# Nanobody mutations against FlhD

The target was the flagellar transcriptional regulator FlhD.

Target sequence: MDTQDIVSEISELNLTYLMLAQQMLAKDRDAALFRLGISEELADILLTMSPAQIVKLASTNMLLCRFRFDDHAILGLVTQPHRDKGLQQSQMSILLARQAVEQIN

Starting nanobody, numbered sequentially: EVQLQASGGGLVQPGGSLRLSCAASGITSPPNLMSWYRQAPGKQREVVATILLSLLAFYQDSVEGRFTISRDMAKNTVYLQMNSLKPEDTAVYFCNAAIVSPSAEEYWGQGTQVTVSS

Computed backbone of the complex, before any changes:
Amino acid sequence: MDTQDIVSEISELNLTYLMLAQQMLAKDRDAALFRLGISEELADILLTMSPAQIVKLASTNMLLCRFRFDDHAILGLVTQPHRDKGLQQSQMSILLARQAVEQIN
Amino acid sequence: EVQLQASGGGLVQPGGSLRLSCAASGITSPPNLMSWYRQAPGKQREVVATILLSLLAFYQDSVEGRFTISRDMAKNTVYLQMNSLKPEDTAVYFCNAAIVSPSAEEYWGQGTQVTVSS
Repeated sequence: MDTQDIVSEISELNLTYLMLAQQMLAKDRDAALFRLGISEELADILLTMSPAQIVKLASTNMLLCRFRFDDHAILGLVTQPHRDKGLQQSQMSILLARQAVEQIN
Repeated sequence: EVQLQASGGGLVQPGGSLRLSCAASGITSPPNLMSWYRQAPGKQREVVATILLSLLAFYQDSVEGRFTISRDMAKNTVYLQMNSLKPEDTAVYFCNAAIVSPSAEEYWGQGTQVTVSS
């Protein structure tokens, strides 16, 4: 895959992400905020974006979506072969409980 | 020069069907995003349906289940199949194409009138 193919694939992913985000916000704003993990200010901007603005934003060489979890512990749990599933579930429960406390509105 | 030619509008009774077409010419690559908009008298233009290069489609709530957007990649043409038409669907319908490029190109077709009345 050459450089232009990569840029094209990034643009297609960005378009899909932006269109899905806009539709989700239009149908159920609170659920969309939770699923997208974005601020209310960004959500309001996304809702009002024109097709030209969406295409312009999607045309960047960078993916607009990113991992919501920066915690390597979660990634380690899902990528480990031959591991204790009981321990994995406990660690996942602890990480999810910590994340839920941080959502205060 | 990119040109969009919309057609297929007309007068139809409530519950009837129409199929709109929009052919794109003068393009060097398929548009990344093609959309149908509509504008009723005295109202703002609103998006009705959008289809991506991947053929993934998005619909306004009021038309979901009744309208279907599709595209023919070989003909660079987008269609809007409108079923179970209601008087509130009466509007001028416009097609739109957006192309990913450094200038973020967007093109509009001329409108086609859809009128739903008895």

All structures and outcomes here were computed predictions, untested by experiment.

## Step 1: phenylalanine in place of Thr50, valine in place of Leu52, tyrosine in place of Leu53

In the binder's CDR2, Thr50 rested on target Met19, Leu52 lay against Thr16, and Leu53 grazed Glu12. The modelled interface deteriorated, and the starting design remained the incumbent. No reliable pose emerged to explain why.

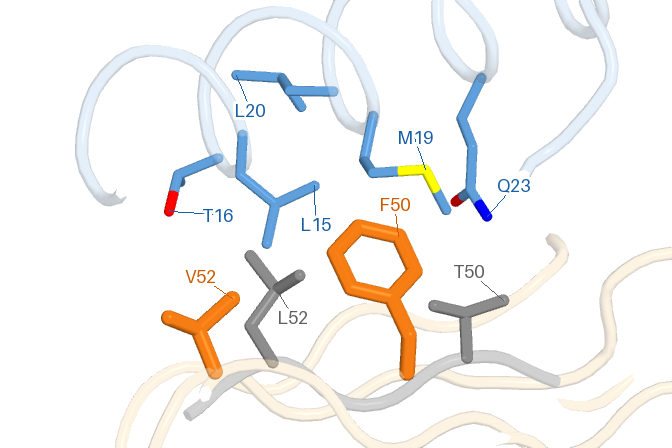
Val52 and Phe50 near target Thr16 and Met19, with old side chains gray, new ones orange and target residues blue. Here and below, any dashes link polar atoms that lie close in one sampled model; only those that persist from model to model count as bonds in the text.

## Step 2: phenylalanine in place of Leu52, leucine in place of Tyr59, alanine in place of Val100, histidine in place of Glu106

CDR2's Leu52 and Tyr59 met target Thr16 and, faintly, Gln23; CDR3's Val100 and Glu106 met target Ser59 and Ala52. The calculation disfavored the set. Without a dependable pose, no single mutation could be blamed.

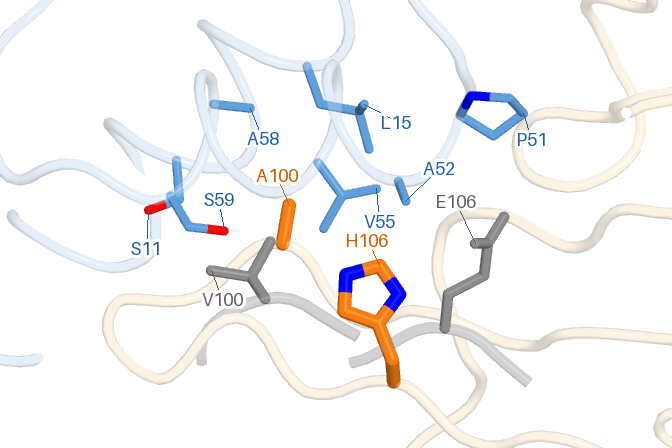
Ala100 and His106 near target Ser59 and Ala52.

## Step 3: proline in place of Phe58, leucine in place of Tyr59, histidine in place of Val100

CDR2's Phe58 covered target Met19, Leu20 and Gln23, while Tyr59 brushed Gln23 and Val100 touched Ser59. A predicted loss followed. The pose was uncertain, but removing the broad phenyl contact was a plausible cause.

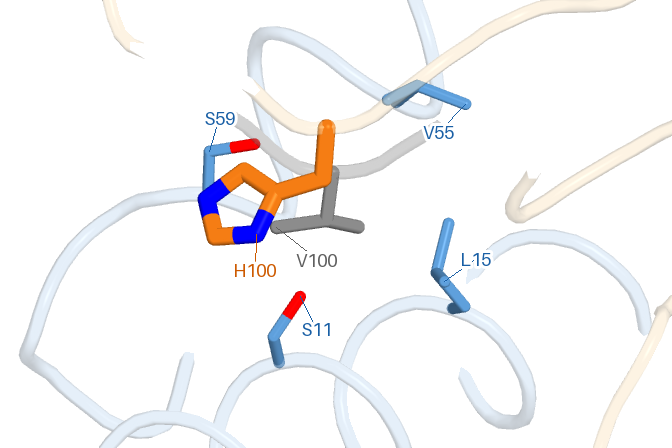
His100 near target Val55 and Ser59.

## Step 4: arginine in place of Leu52

Leu52 sat against target Thr16. The predicted effect was negative, with no trustworthy pose. A long, charged side chain probably suited this largely nonpolar stretch of helix poorly.

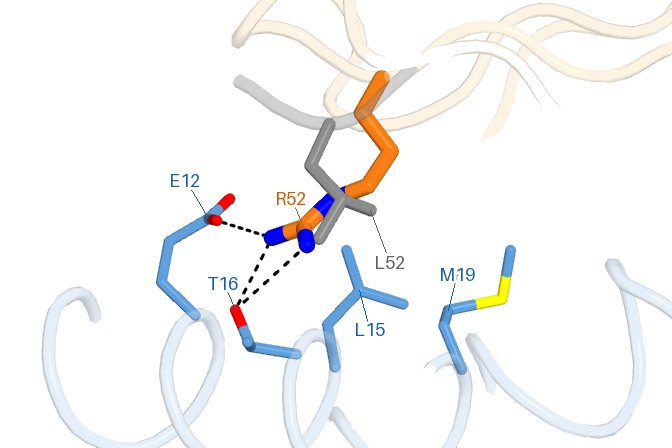
Arg52 near target Leu15, Thr16 and Met19.

## Step 5: glutamate in place of Leu53, leucine in place of Phe58, threonine in place of Val100

Leu53 skimmed target Glu12, Phe58 spanned Met19, Leu20 and Gln23, and Val100 met Ser59. The modelled interface deteriorated. No clear pose formed; repulsion from target Glu12 or reduced packing at binder position 58 might have contributed.

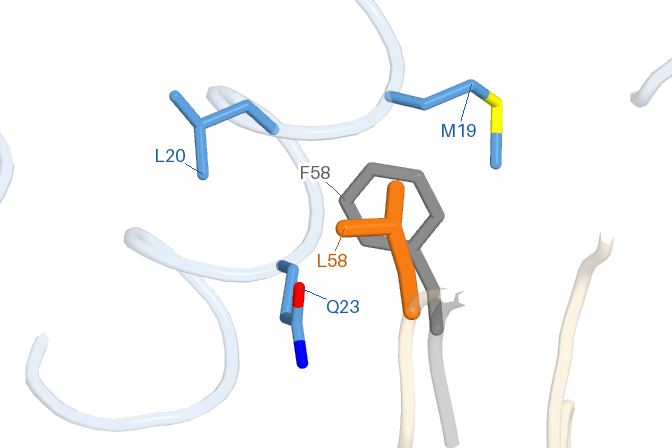
Leu58 near target Met19, Leu20 and Gln23.

## Step 6: serine in place of Asn32, proline in place of Tyr59, glutamine in place of Ile99, isoleucine in place of Val100

CDR1's Asn32 leaned on target Leu15 and Val100 on Ser59; Tyr59 and CDR3's Ile99 grazed target Gln23 and Val55, respectively. The prediction was essentially unchanged, so the incumbent stayed.

Ile100 added target Ser11 and Val55, and framework Val47 reached target Pro51. Ser32 loosened from Leu15, however, while binder Leu33 and Tyr37 lost target Met19 and Pro51. These changes apparently cancelled.

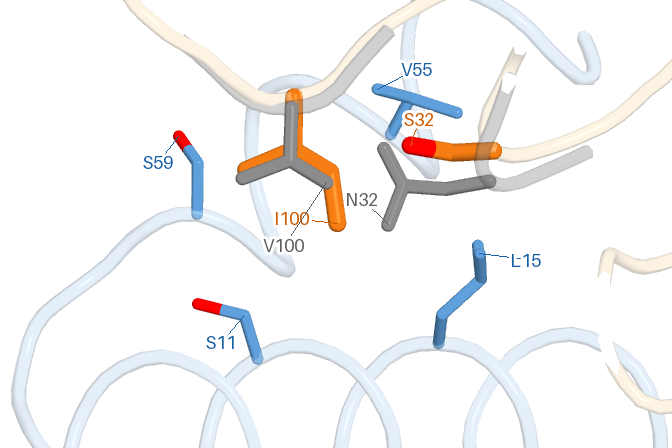
Ile100 and Ser32 near target Ser11, Leu15, Val55 and Ser59.

## Step 7: histidine in place of Val100

Val100 in CDR3 packed against target Ser59. The mutation brought a predicted gain and gave a new incumbent.

His100 reached both Val55 and Ser59. Binder Asn32 shifted from target Leu15 to Val55, Leu33 picked up Leu15, and Ala98 moved from Val55 to Pro51, which framework Tyr37 released. The larger side chain may have helped by reseating the loops. Its success alone suggested that the CDR2 mutations caused step 3's loss.

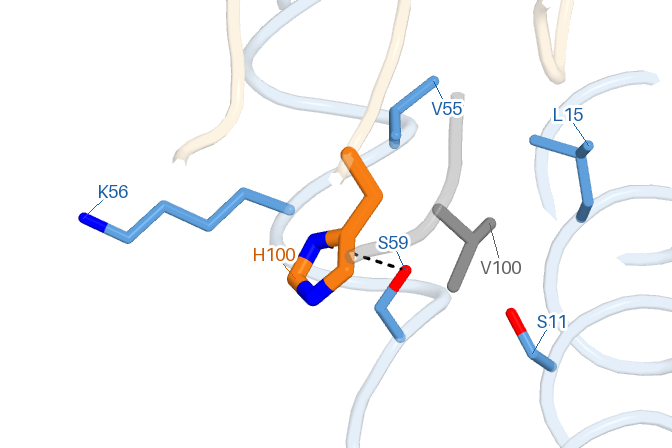
His100 near target Val55 and Ser59.

## Step 8: tyrosine in place of Glu106

Glu106 lay against target Ala52. The calculation disfavored tyrosine and offered no reliable pose. A bulky, neutral ring probably fitted the start of this target helix less well than a carboxylate.

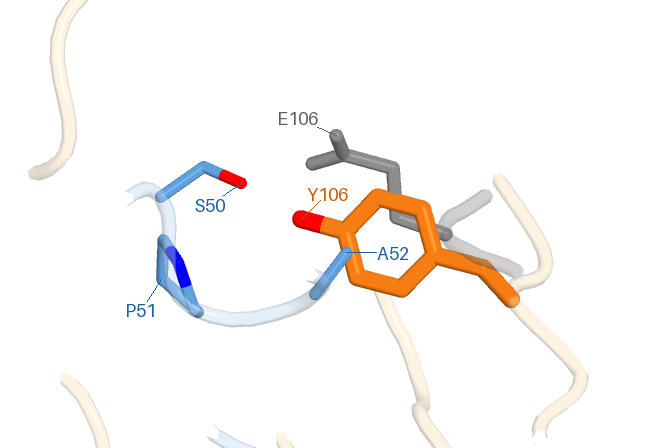
Tyr106 near target Ser50, Pro51 and Ala52.

## Step 9: tyrosine in place of Leu33, tryptophan in place of Phe58, aspartate in place of Glu106

CDR1's Leu33 nestled among target Leu15, Met19, Pro51 and Val55. Phe58 covered Met19, Leu20 and Gln23, and Glu106 met Ala52. The predicted loss was large. The pose was unresolved, though enlarging two well-packed residues could have caused crowding.

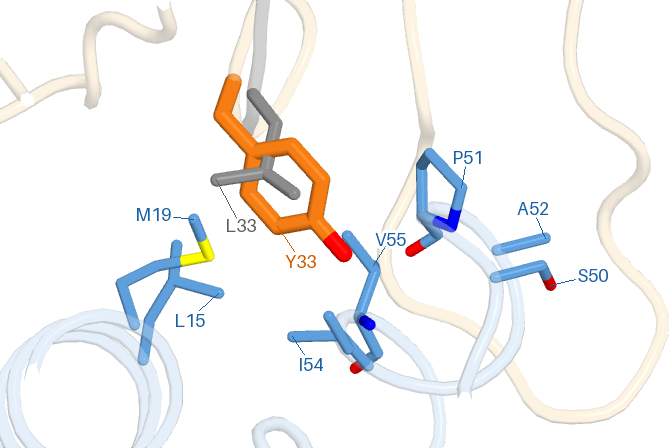
Tyr33, overlaid on the earlier pose, near target Leu15, Met19, Pro51 and Val55.

## Step 10: tyrosine in place of Leu52

Leu52 now contacted target Leu15 and Thr16. The modelled interface deteriorated sharply, leaving no credible pose. Together with the arginine result, this suggested a snug site suited to leucine's size and shape.

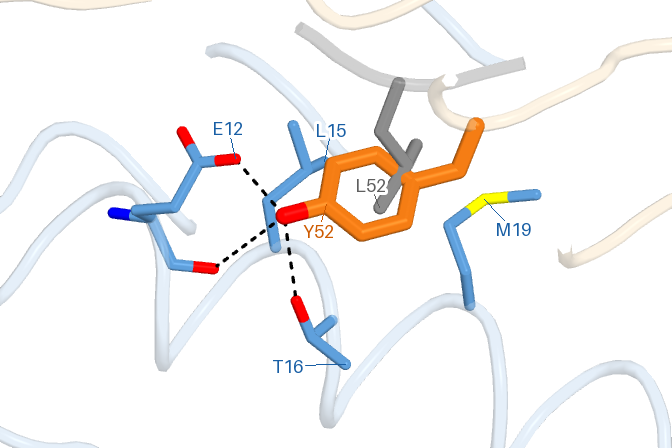
Tyr52 near target Leu15, Thr16 and Met19.

## Step 11: arginine in place of Asn32, proline in place of Leu53, aspartate in place of Ser103, arginine in place of Glu105

Asn32 touched target Val55 and Leu53 touched Glu12. In CDR3, Ser103 had no steady partner and Glu105 grazed target Ala52. The calculation favored the set, which became the incumbent.

Arg32 hydrogen-bonded to target Ser11, formed a salt bridge with Glu12 and packed against Leu15 and Val55. Pro53 and Arg105 made only light contact, and Asp103 nothing steady. Binder Leu52 gained target Met19 and Glu106 hydrogen-bonded to Ser50, while His100 lost Ser59. Arginine's nonpolar stem and charged tip seemed well matched to this mixed surface, although its effect was not isolated.

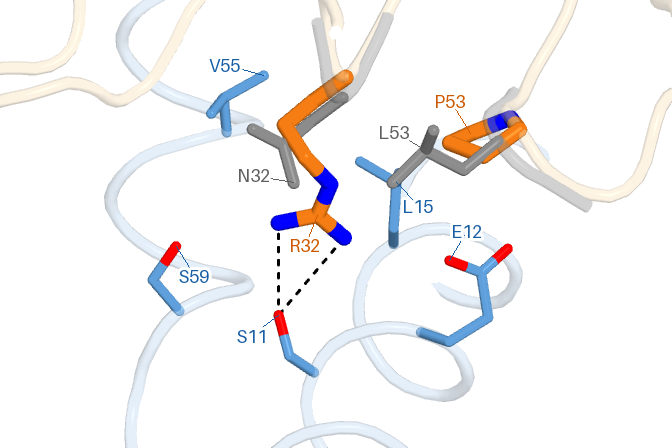
Arg32 and Pro53 near target Ser11, Glu12, Leu15 and Val55.

## Step 12: phenylalanine in place of Leu52, valine in place of Phe58, phenylalanine in place of Asn96

Leu52 packed on target Leu15, Thr16 and Met19, and Phe58 on Met19, Leu20 and Gln23; CDR3's Asn96 brushed Pro51. The predicted effect was strongly negative. No firm pose emerged, but reshaping both CDR2 contacts plausibly spoiled their fit.

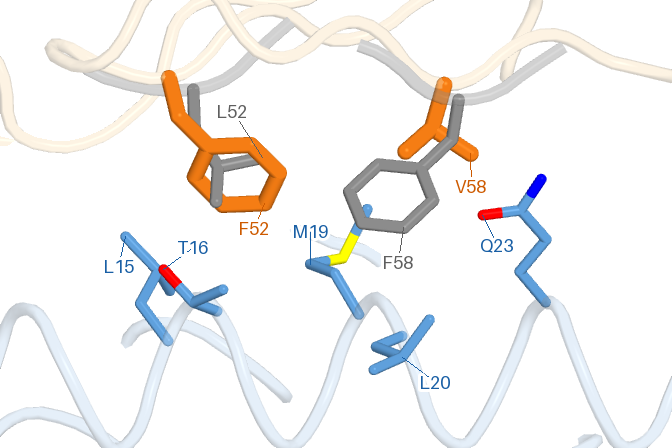
Phe52 and Val58 near target Thr16, Met19 and Leu20.

## Step 13: arginine in place of Pro53, arginine in place of Ser54, aspartate in place of Phe58

CDR2's Pro53 and Ser54 skimmed target Glu12, with Pro53 also near Leu15; Phe58 retained its patch around Met19. A large predicted loss resulted, without a dependable pose. Placing a charge against target Met19 and Leu20 was one likely cost.

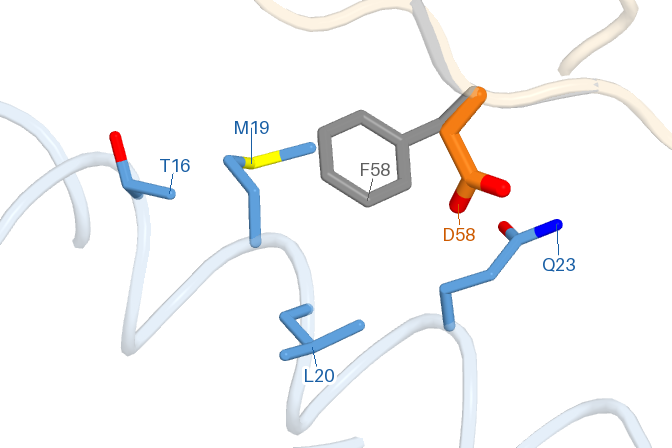
Asp58, overlaid on the earlier pose, near target Met19, Leu20 and Gln23.

## Step 14: valine in place of Ser29, leucine in place of His100, glycine in place of Pro102

His100 rested on target Val55, whereas CDR1's Ser29 and CDR3's Pro102 had no steady partners. The modelled interface improved, and this variant became the incumbent.

Val29 made no steady contact, Leu100 grazed target Val55 and Ser59, and Gly102 brushed Lys56. The firmer additions came elsewhere: binder Asp103 formed a salt bridge with target Lys56, Ala104 packed on Val55, and Pro53 on Leu15. Glycine's flexibility may have let CDR3 settle closer, but the mutations were not separated.

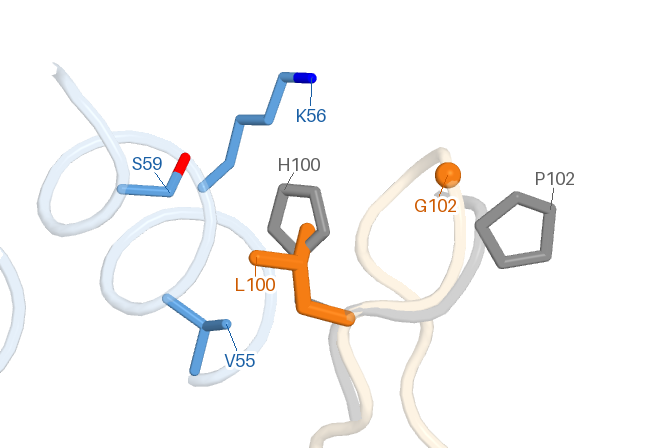
Leu100 and Gly102 near target Val55, Lys56 and Ser59.

## Step 15: valine in place of Thr50, tyrosine in place of Phe58, valine in place of Ala98

Thr50 met target Met19, Phe58 covered Met19, Leu20 and Gln23, and CDR3's Ala98 touched Pro51. The calculation disfavored these conservative mutations.

Val50 and Tyr58 kept their partners, Val98 added target Ala52 and Val55, and Gly102 gained a backbone hydrogen bond to Lys56. However, the Asp103 salt bridge disappeared, as did hydrogen bonds from binder Tyr59 to target Gln23 and Glu106 to Ser50. Extra bulk possibly displaced these polar pairs.

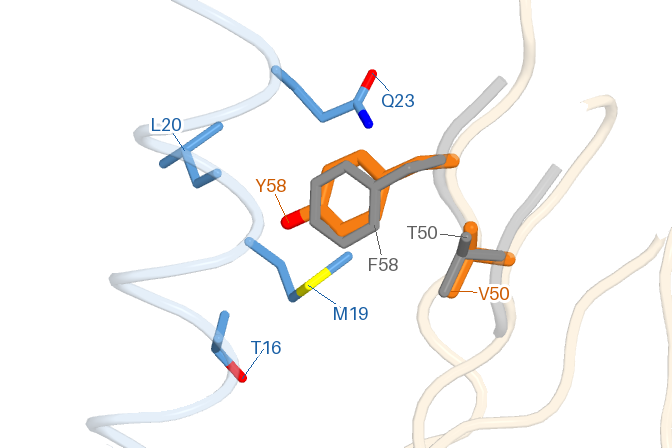
Tyr58 and Val50 near target Met19, Leu20 and Gln23.

## Step 16: serine in place of Arg32, alanine in place of Gly102, lysine in place of Glu106

Arg32 engaged target Ser11, Glu12, Leu15 and Val55, and Gly102 brushed Lys56. Glu106 packed on target Pro51 and Ala52, hydrogen-bonding to Ser50 and the Ala52 backbone. The modelled interface deteriorated greatly. No reliable pose remained, plausibly because both polar anchors were gone.

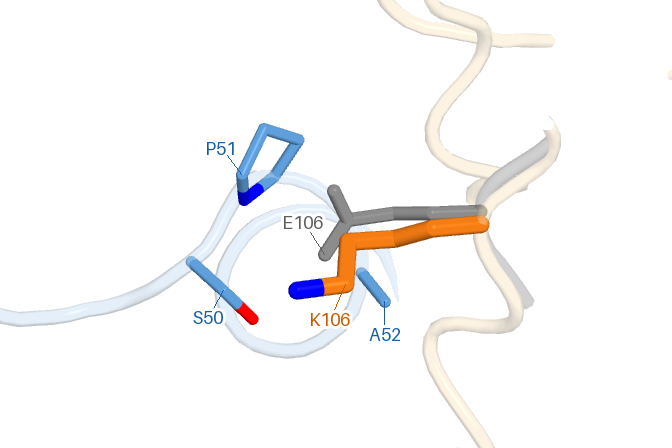
Lys106, overlaid on the earlier pose, near target Ser50, Pro51 and Ala52.

## Step 17: arginine in place of Phe58, leucine in place of Arg105, aspartate in place of Glu106

Phe58 spanned target Met19, Leu20 and Gln23, Arg105 grazed Ala52, and Glu106 held Ser50 through Ala52. The predicted loss was severe.

Leu105 and Asp106 preserved their predecessors' contacts, but Arg58 kept only target Leu20. Binder Ala104 lost target Val55, while Asn96 gained Pro51. The missing phenyl packing seemed the likeliest cause.

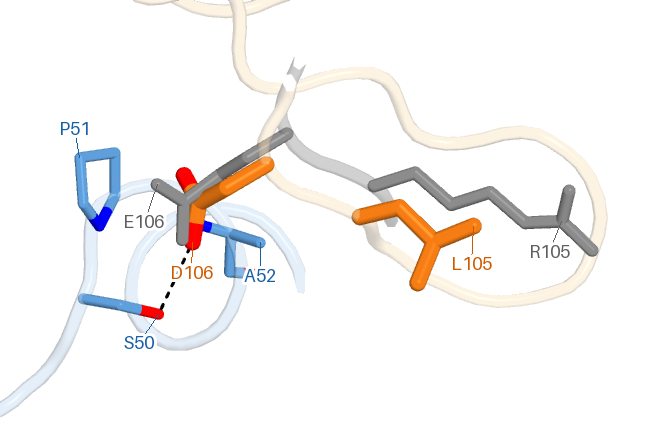
Asp106 and Leu105 near target Ser50, Pro51 and Ala52.

## Step 18: aspartate in place of Glu106

Glu106 hydrogen-bonded to target Ser50 and the Ala52 backbone. The predicted effect was neutral, and the incumbent stayed. Asp106 reproduced the bonds and packing, suggesting that the carboxylate mattered more than its reach and that step 17's loss arose from the other mutations.

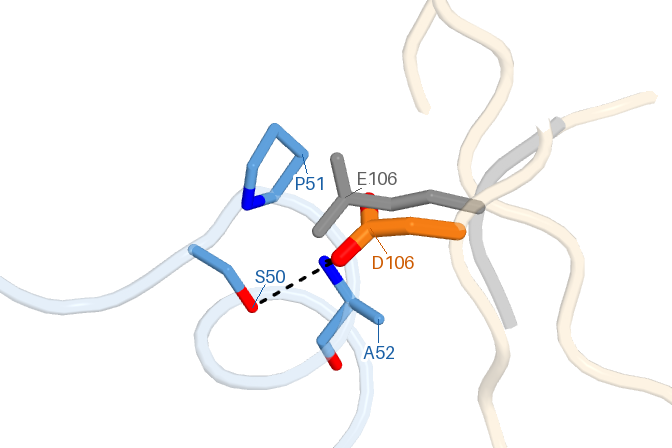
Asp106 near target Ser50, Pro51 and Ala52.

## Step 19: lysine in place of Arg32, tyrosine in place of Leu33, tyrosine in place of Thr50, proline in place of Leu100

Arg32 bonded to target Ser11 and Glu12, Leu33 sat among Leu15, Met19, Pro51 and Val55, Thr50 met Met19, and Leu100 skimmed Val55 and Ser59. The calculation strongly disfavored the combination. No convincing pose emerged, though two new rings near target Met19 might have crowded the interface.

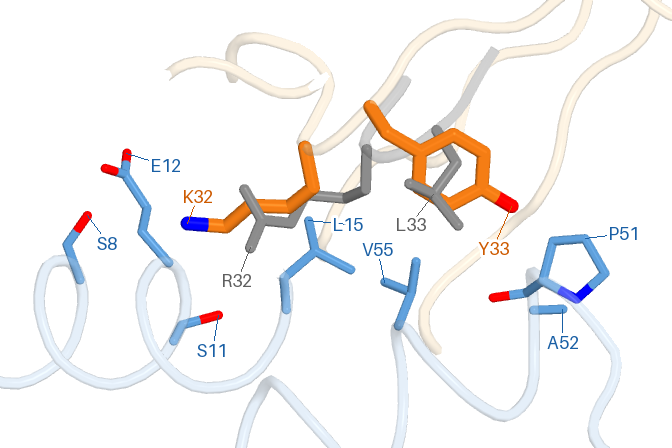
Tyr33 and Lys32 near target Glu12, Leu15, Pro51 and Val55.

## The final design

The step 14 design was best overall, carrying Val29, Arg32, Pro53, Leu100, Gly102, Asp103 and Arg105. The calculation strongly favored it over the start, with moderate confidence in its interface.

Final sequence: EVQLQASGGGLVQPGGSLRLSCAASGITVPPRLMSWYRQAPGKQREVVATILPSLLAFYQDSVEGRFTISRDMAKNTVYLQMNSLKPEDTAVYFCNAAILSGDAREYWGQGTQVTVSS

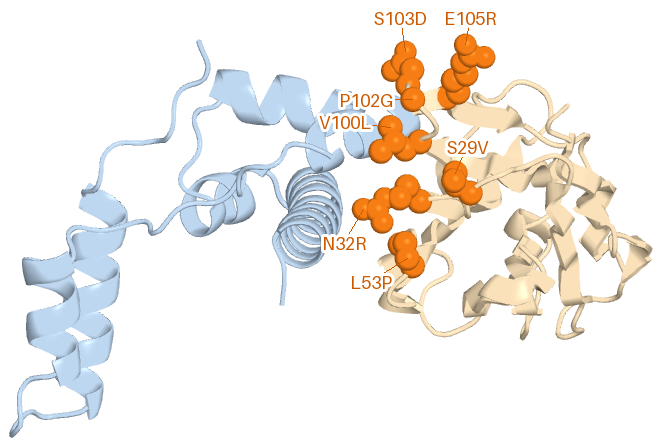
The whole final complex, with target pale blue, binder pale orange and side chains differing from the start as orange spheres.

## What the predictions favored against FlhD

The predictions favored close nonpolar packing around target Leu15, Met19, Leu20, Pro51 and Val55. Binder Leu33, Leu52 and Phe58 supplied it, supported by the compact Thr50, Pro53, Ala98 and Ala104.

Around that core, favored designs placed arginine at binder position 32 against target Ser11 and Glu12, aspartate at 103 against Lys56, and an acidic residue at 106 against Ser50 and the Ala52 backbone. Binder Tyr59 added a backbone hydrogen bond to target Gln23. Position 100 accepted histidine or, alongside Gly102, leucine.

The clearest mutations to avoid were arginine or tyrosine in place of Leu52 and tyrosine in place of Glu106, each disfavored alone. Every variant that replaced Phe58 or put an aromatic ring at binder position 33 or 50 was also a predicted loss, though always in combination with other mutations.